Target, a DUF6966 domain-containing protein from Gammaproteobacteria: MKNEIENLESIIEKLIALFEEFNLKKWEKAYKNMLLCLQEDPEYAKYQLRISFGGMGSFNDLILHRDGIALIEENDYLNELRDKLYAHLT

Starting design, a 75-residue minibinder: NNLSFSELMEAFEYARERVDVDPELKAILEQAVKDSKTLEEASLLAARRSREAGFSDYDIGKLLRRFIIYGERLQ

A model of the two together, with the target as the first chain:
């Protein structure tokens, strides 16, 4: 059954859109690569996504700002996506 | 900018109310706030102590992101 992969693809696509909006090229590129890998090698893609939840400087540490100010609604959305992603990876 | 102790505690309360993690992790952040003078100091100290206590980076980040977001908004 493909529900897990489809769910991961949906979450990753939403994350990529958010990264594009905030001009976060590093994560945009990394997550686009993971999206491409997900159909061909889902365990490798899932492993790479899991290690995104590391310490300082990782995706897990990312907070969205505009004009030097931490955003509320956008970070709530990112946190929702992050939590959903993590639940599918563990 | 430095936040007052009251403002740091306000950021802690914001994070505590929004995150479902082990109460010990919340207590570590609270004590780090009491032991620190700045948002950055509290954040780094809480992260270090939480790792020493064996908490995962995921759980630490879950709590600290909310603390930092709110604290930065108060600055």
């Amino acid at each position: 059954m493909k529900n897990e992969i489809e769910n991961l693809e949906s979450i990753i696509e939403k994350l990529i859109a958010l990264f594009e909006e905030f001009n976060l090229k590093k994560w945009e590129k990394a997550y686009k690569n993971m999206l491409l890998c997900l159909q061909e090698d889902p365990e490798y893609a899932k492993y790479q996504l899991r290690i995104s939840f590391g310490g300082m400087g990782s995706f897990n540490d990312l907070i969205l700002h505009r004009d030097g100010i931490a955003l509320i609604e956008e970070n709530d959305y990112l946190n929702e996506l992050r939590d959903k992603l993590y639940a599918h990876l563990t | 900018n430095n936040l007052s102790f009251s403002e740091l505690m306000e950021a802690f309360e914001y994070a505590r109310e929004r995150v479902d993690v082990d109460p010990e992790l919340k207590a570590i952040l609270e004590q780090a706030v009491k032991d620190s003078k700045t948002l950055e100091e509290a954040s780094l100290l809480a992260a270090r102590r939480s790792r020493e206590a064996g908490f995962s980076d995921y759980d630490i980040g879950k709590l600290l992101r909310r603390f930092i977001i709110y604290g930065e908004r108060l600055q």

The site combines target loop residues, including F53 to M56, I63, H65 and A70, with helical residues such as N60, N79, D83 and Y86. The starting binder meets it with helix 4, from D57 to R73. All structures here are modeled, so read every effect on binding as a prediction, not a measurement. Mutations are always in the binder, and each mutant is made from and compared with the baseline, the best design so far.

E72G is predicted to be deleterious. In the baseline, binder E72 hydrogen-bonds to target H65 and rests against target A70. Glycine can supply neither contact and may also loosen helix 4, though the mutant cannot be placed reliably enough to check.

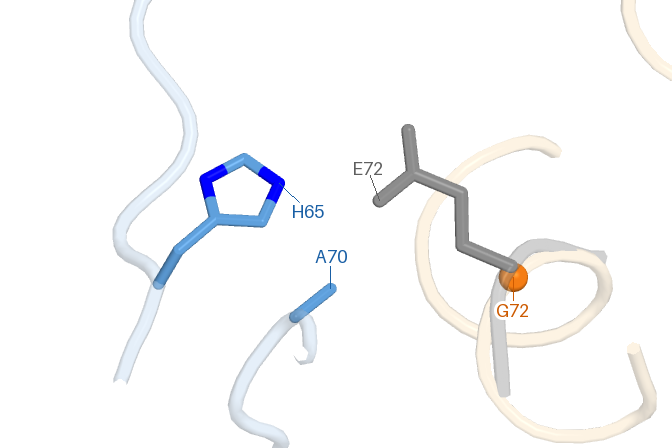
E72G beside target H65 and A70, with the old side chain in gray, the new residue in orange and target residues in blue. These views use one predicted model apiece and draw its polar contacts as dashes; the text follows the consensus of the predictions, so the two can differ.

With I69V, predicted binding is improved. Isoleucine at this helix 4 position touches target I63 and N75, while valine, one carbon smaller, keeps only I63. The smaller hydrophobic group may fit more comfortably, but the contacts alone do not explain the gain. I69V joins the baseline.

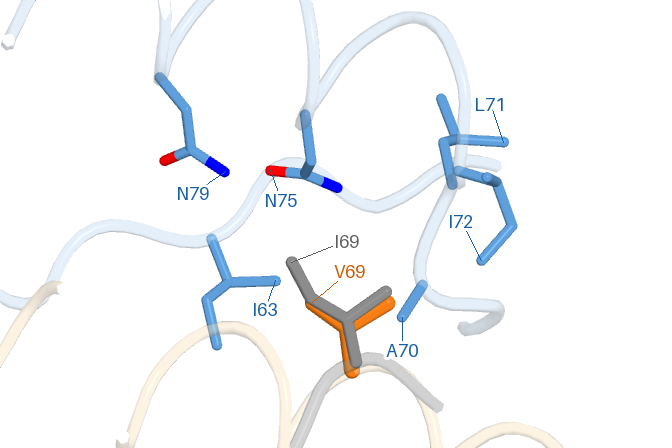
I69V among target residues including I63, A70 and N75.

E72V is predicted to diminish binding sharply. Valine has no carboxylate to hydrogen-bond with target H65, and its branched shape is a poor match for a helix. Either could contribute, but no dependable bound arrangement emerges.

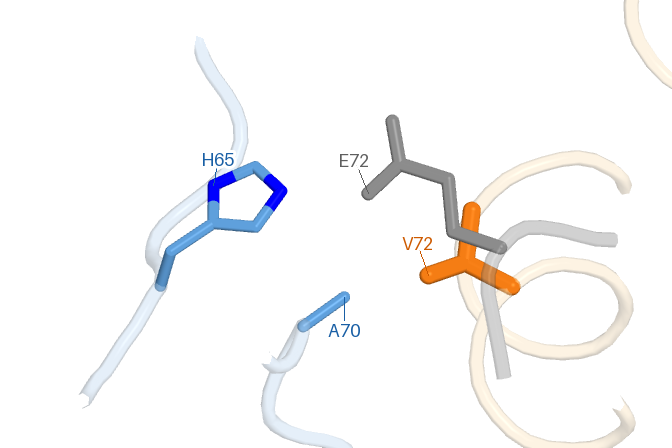
E72V with target H65 and A70.

Predicted binding is much weaker with R73M. Near the end of helix 4, the arginine lies against target A70 and I72 and hydrogen-bonds to the A70 backbone. Methionine keeps only target I72, which binder V69 now also touches. Nonpolar contact apparently cannot make up for the lost hold on the loop.

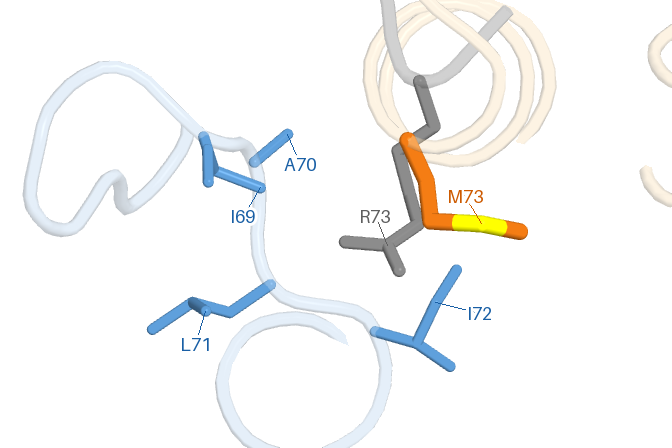
R73M with target I69, A70, L71 and I72.

Y58Q is predicted to be strongly deleterious. The tyrosine, early in helix 4, sets its ring against target F53 and Y86 and hydrogen-bonds to target D83. Glutamine can form hydrogen bonds but has no ring, so lost aromatic packing is a likely cause, although the mutant's placement is uncertain.

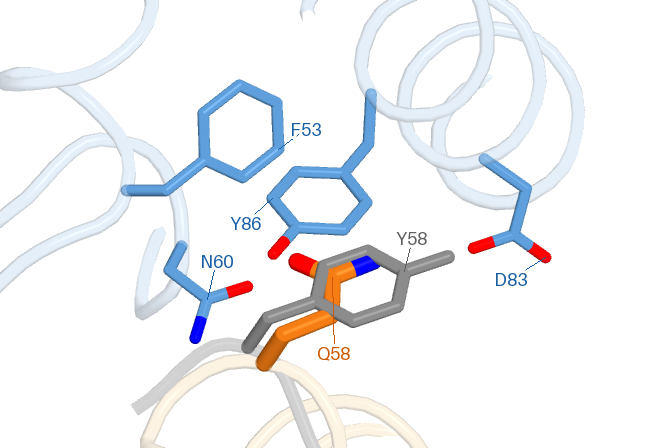
Y58Q with target F53, N60, D83 and Y86.

For S6K/R65K/R66K, predicted binding is greatly reduced. Binder S6, in helix 1, has no stable contact with the target. On helix 4, R65 hydrogen-bonds to target N60, including its backbone, and to target N79, and lies against target R82 despite their shared charge. Binder R66 also touches N79. Lysine may be unable to reproduce the network around R65, but with no reliable model of the complex and three simultaneous changes, the cause stays open.

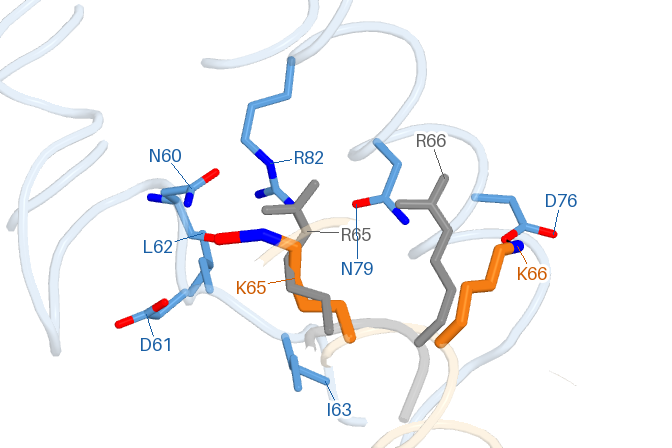
R65K and R66K among target residues including N60, D76, N79 and R82.

E72L makes predicted binding much weaker, and the mutant finds no well-defined position on the target. Leucine suits helices, so poor helix formation is unlikely to be the whole story here. Glycine, valine and leucine all lack a side chain that can hydrogen-bond to target H65, which suggests that this polar contact matters.

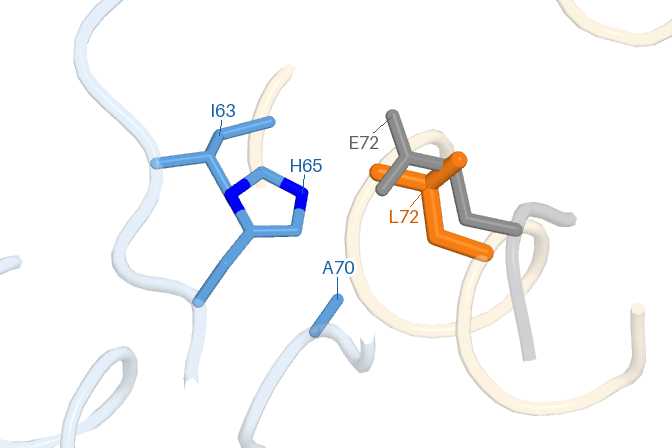
E72L with target I63, H65 and A70.

R65S is predicted to be highly deleterious. Serine is probably too short to span target N60 and N79 as arginine's guanidinium group does. The mutant's own contacts cannot be assigned, but this single change shows that position 65 is sensitive by itself.

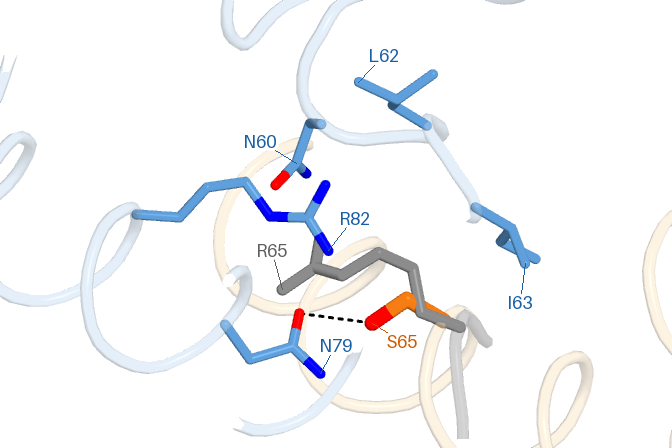
R65S with target N60, L62, I63, N79 and R82.

A47R is predicted to boost binding. Alanine, on helix 3, makes no lasting target contact, whereas arginine lies against target M56 and forms a salt bridge with target D61. Binder L44 also meets M56, and binder D57 gains a hydrogen bond to the backbone of target G55. The long cationic side chain appears to extend the interface onto a second helix. A47R is carried forward with I69V.

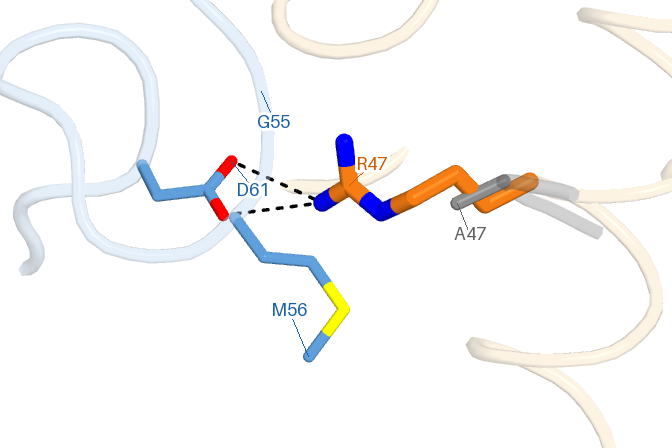
A47R with target G55, M56 and D61.

Predicted binding is essentially unchanged by D57N. At the start of helix 4, asparagine keeps the contact with target G54 and the hydrogen bond from its own backbone to target N60. It loses the packing and hydrogen bond with target G55, which seem to contribute little. The baseline keeps D57.

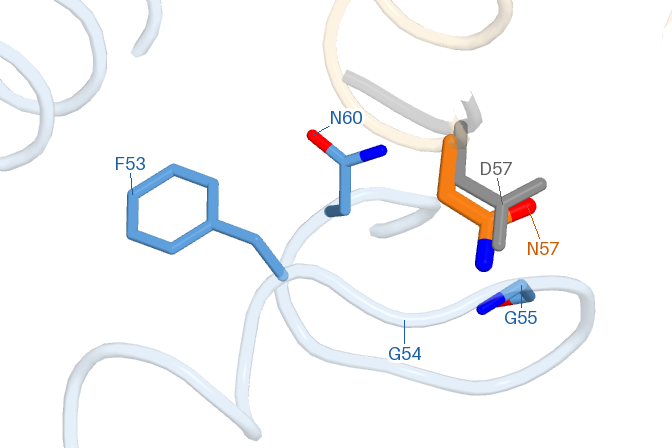
D57N with target F53, G54, G55 and N60.

With E24R/L29F/R66K, predicted binding is stronger. Positions 24 and 29, in helix 2, have no consistent target contact before or after. Position 66 trades packing against target N79 for a salt bridge with target D76. Meanwhile, binder R65 gains contact with target I63, and binder D57 stops packing against target G55. The salt bridge is a plausible contributor, but it cannot be separated from indirect effects of helix 2. All three mutations enter the baseline. Since K66 is tolerated here, R65K becomes the likelier cause of the loss in S6K/R65K/R66K.

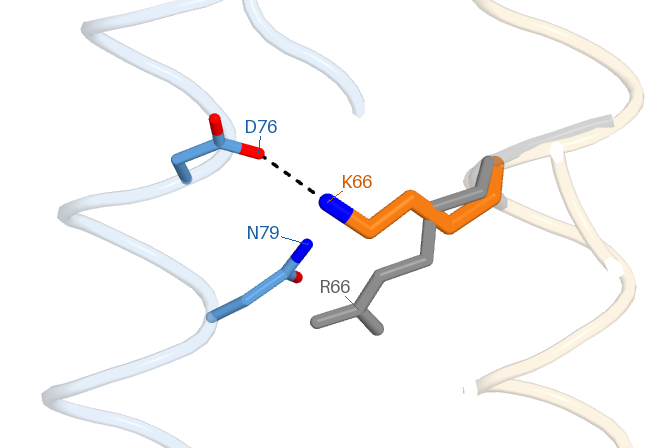
R66K with target D76 and N79.

L45N/R47L/K66Y is predicted to diminish binding severely. Leucine at 47 loses target M56 and D61, and tyrosine at 66 touches target N79 instead of pairing with D76. Position 45, in helix 3, stays off the interface, though a polar replacement could disturb the fold. Elsewhere, binder D57 and R65 lose their packing against target G54 and I63 respectively, binder V69 shifts from target A70 to N75, and binder R73 picks up target I69. Losing the salt bridges may explain the drop, but no mutation is isolated.

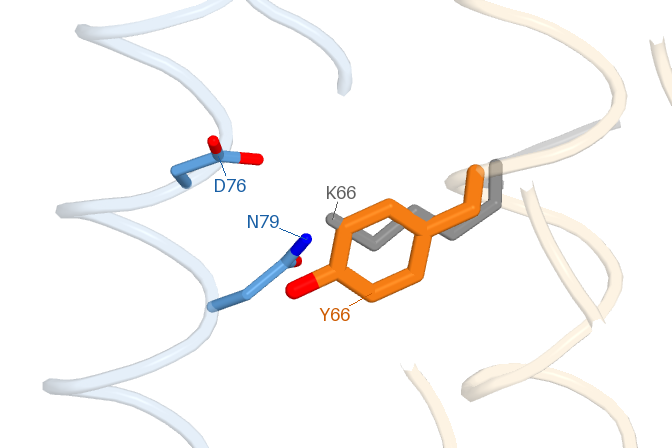
K66Y with target D76 and N79.

Predicted binding is reduced by R47Y. Tyrosine touches target G55 but gives up the arginine's contacts with target M56 and D61. Bulk alone seems insufficient where a flexible, positive side chain can reach an acidic partner.

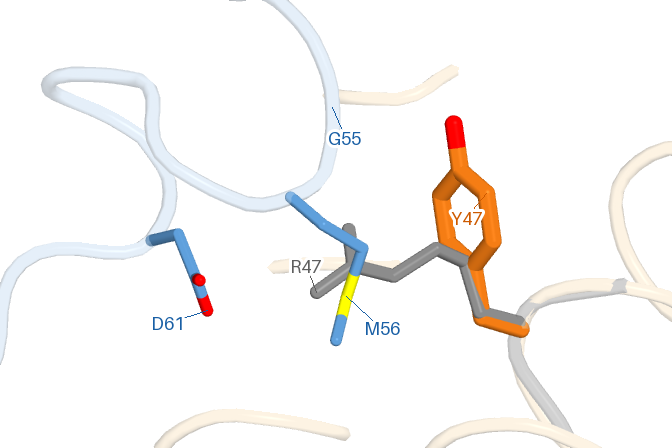
R47Y with target G55, M56 and D61.

P23E/Q31E/R47H is predicted to be deleterious. Neither helix 2 position, 23 or 31, engages the target in either form. Histidine at 47, shorter than arginine and mostly uncharged, holds neither target M56 nor D61. That agrees with R47Y, although the added glutamates may also play a part.

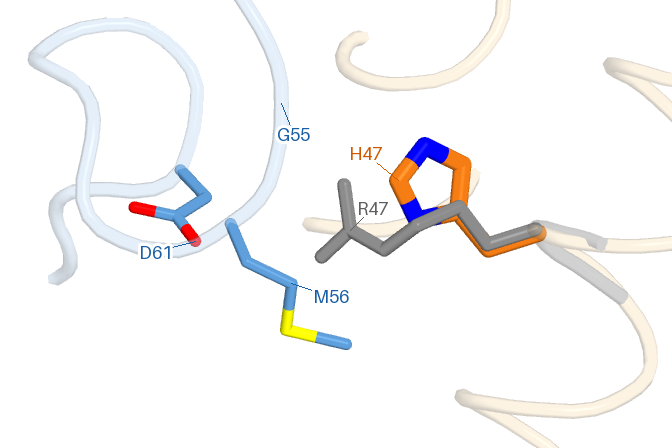
R47H with target G55, M56 and D61.

K34E is predicted to be neutral. Neither lysine nor glutamate at this helix 2 position makes a persistent target contact, which probably explains why the charge reversal is tolerated. The baseline retains K34.

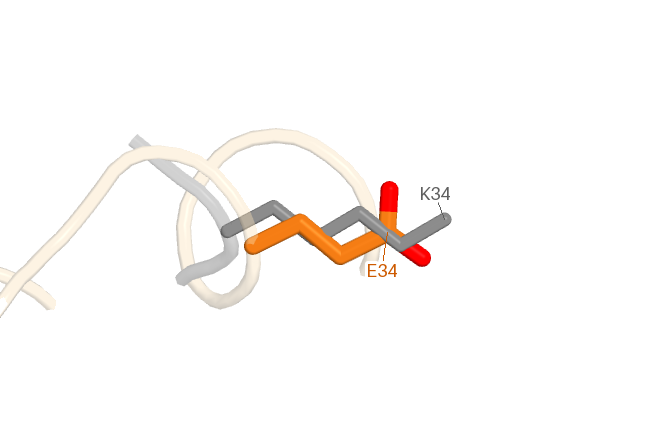
K34E, with no target residue near enough to be drawn.

D57N, now on the baseline that includes E24R/L29F/R66K, leaves predicted binding about the same. The hydrogen bond to the backbone of target G55 disappears, while the contacts with target G54 and N60 remain. The negative charge again looks dispensable, and the mutation is not carried forward.

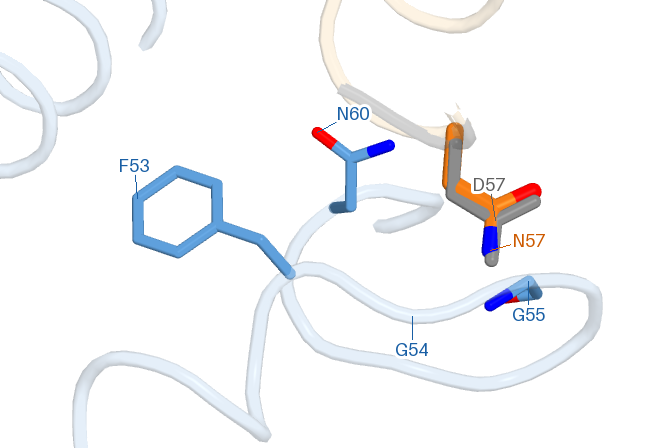
D57N beside target F53, G54, G55 and N60.

The best design overall is E24R/L29F/A47R/R66K/I69V, with predicted binding far stronger than that of the start: NNLSFSELMEAFEYARERVDVDPRLKAIFEQAVKDSKTLEEASLLARRRSREAGFSDYDIGKLLRKFIVYGERLQ

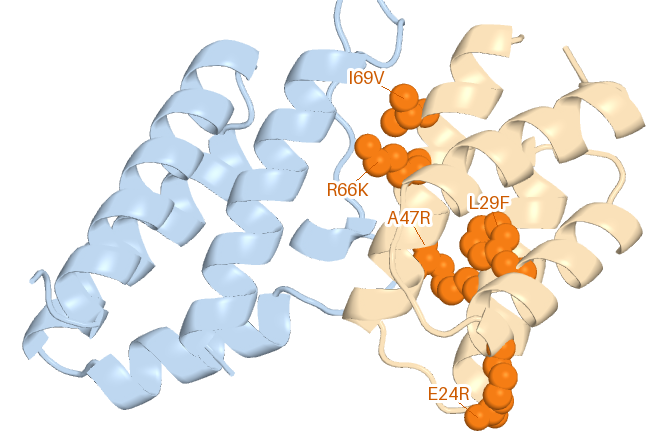
The whole final complex, with the target in pale blue, the binder in pale orange and side chains that differ from the start as orange spheres.

Against this target, the predictions favor a binder helix 4 that combines aromatic packing with specific hydrogen bonds. They prefer tyrosine at 58 for target F53, Y86 and D83, arginine at 65 for target N60 and N79, glutamate at 72 for target H65, and arginine at 73 for the backbone of target A70. Hydrophobic residues at binder positions 68 and 69 cover target I63, with valine preferred over isoleucine at 69. Positive side chains suit the nearby acids: arginine at 47 for target D61 and, on evidence from combined mutations only, lysine at 66 for target D76.

Binder position 57 accepts aspartate or asparagine, and position 34 tolerates either charge. The predictions argue against glycine or aliphatic residues at 72, glutamine in place of the ring at 58, a short side chain at 65, methionine at 73, and uncharged replacements for the arginine at 47.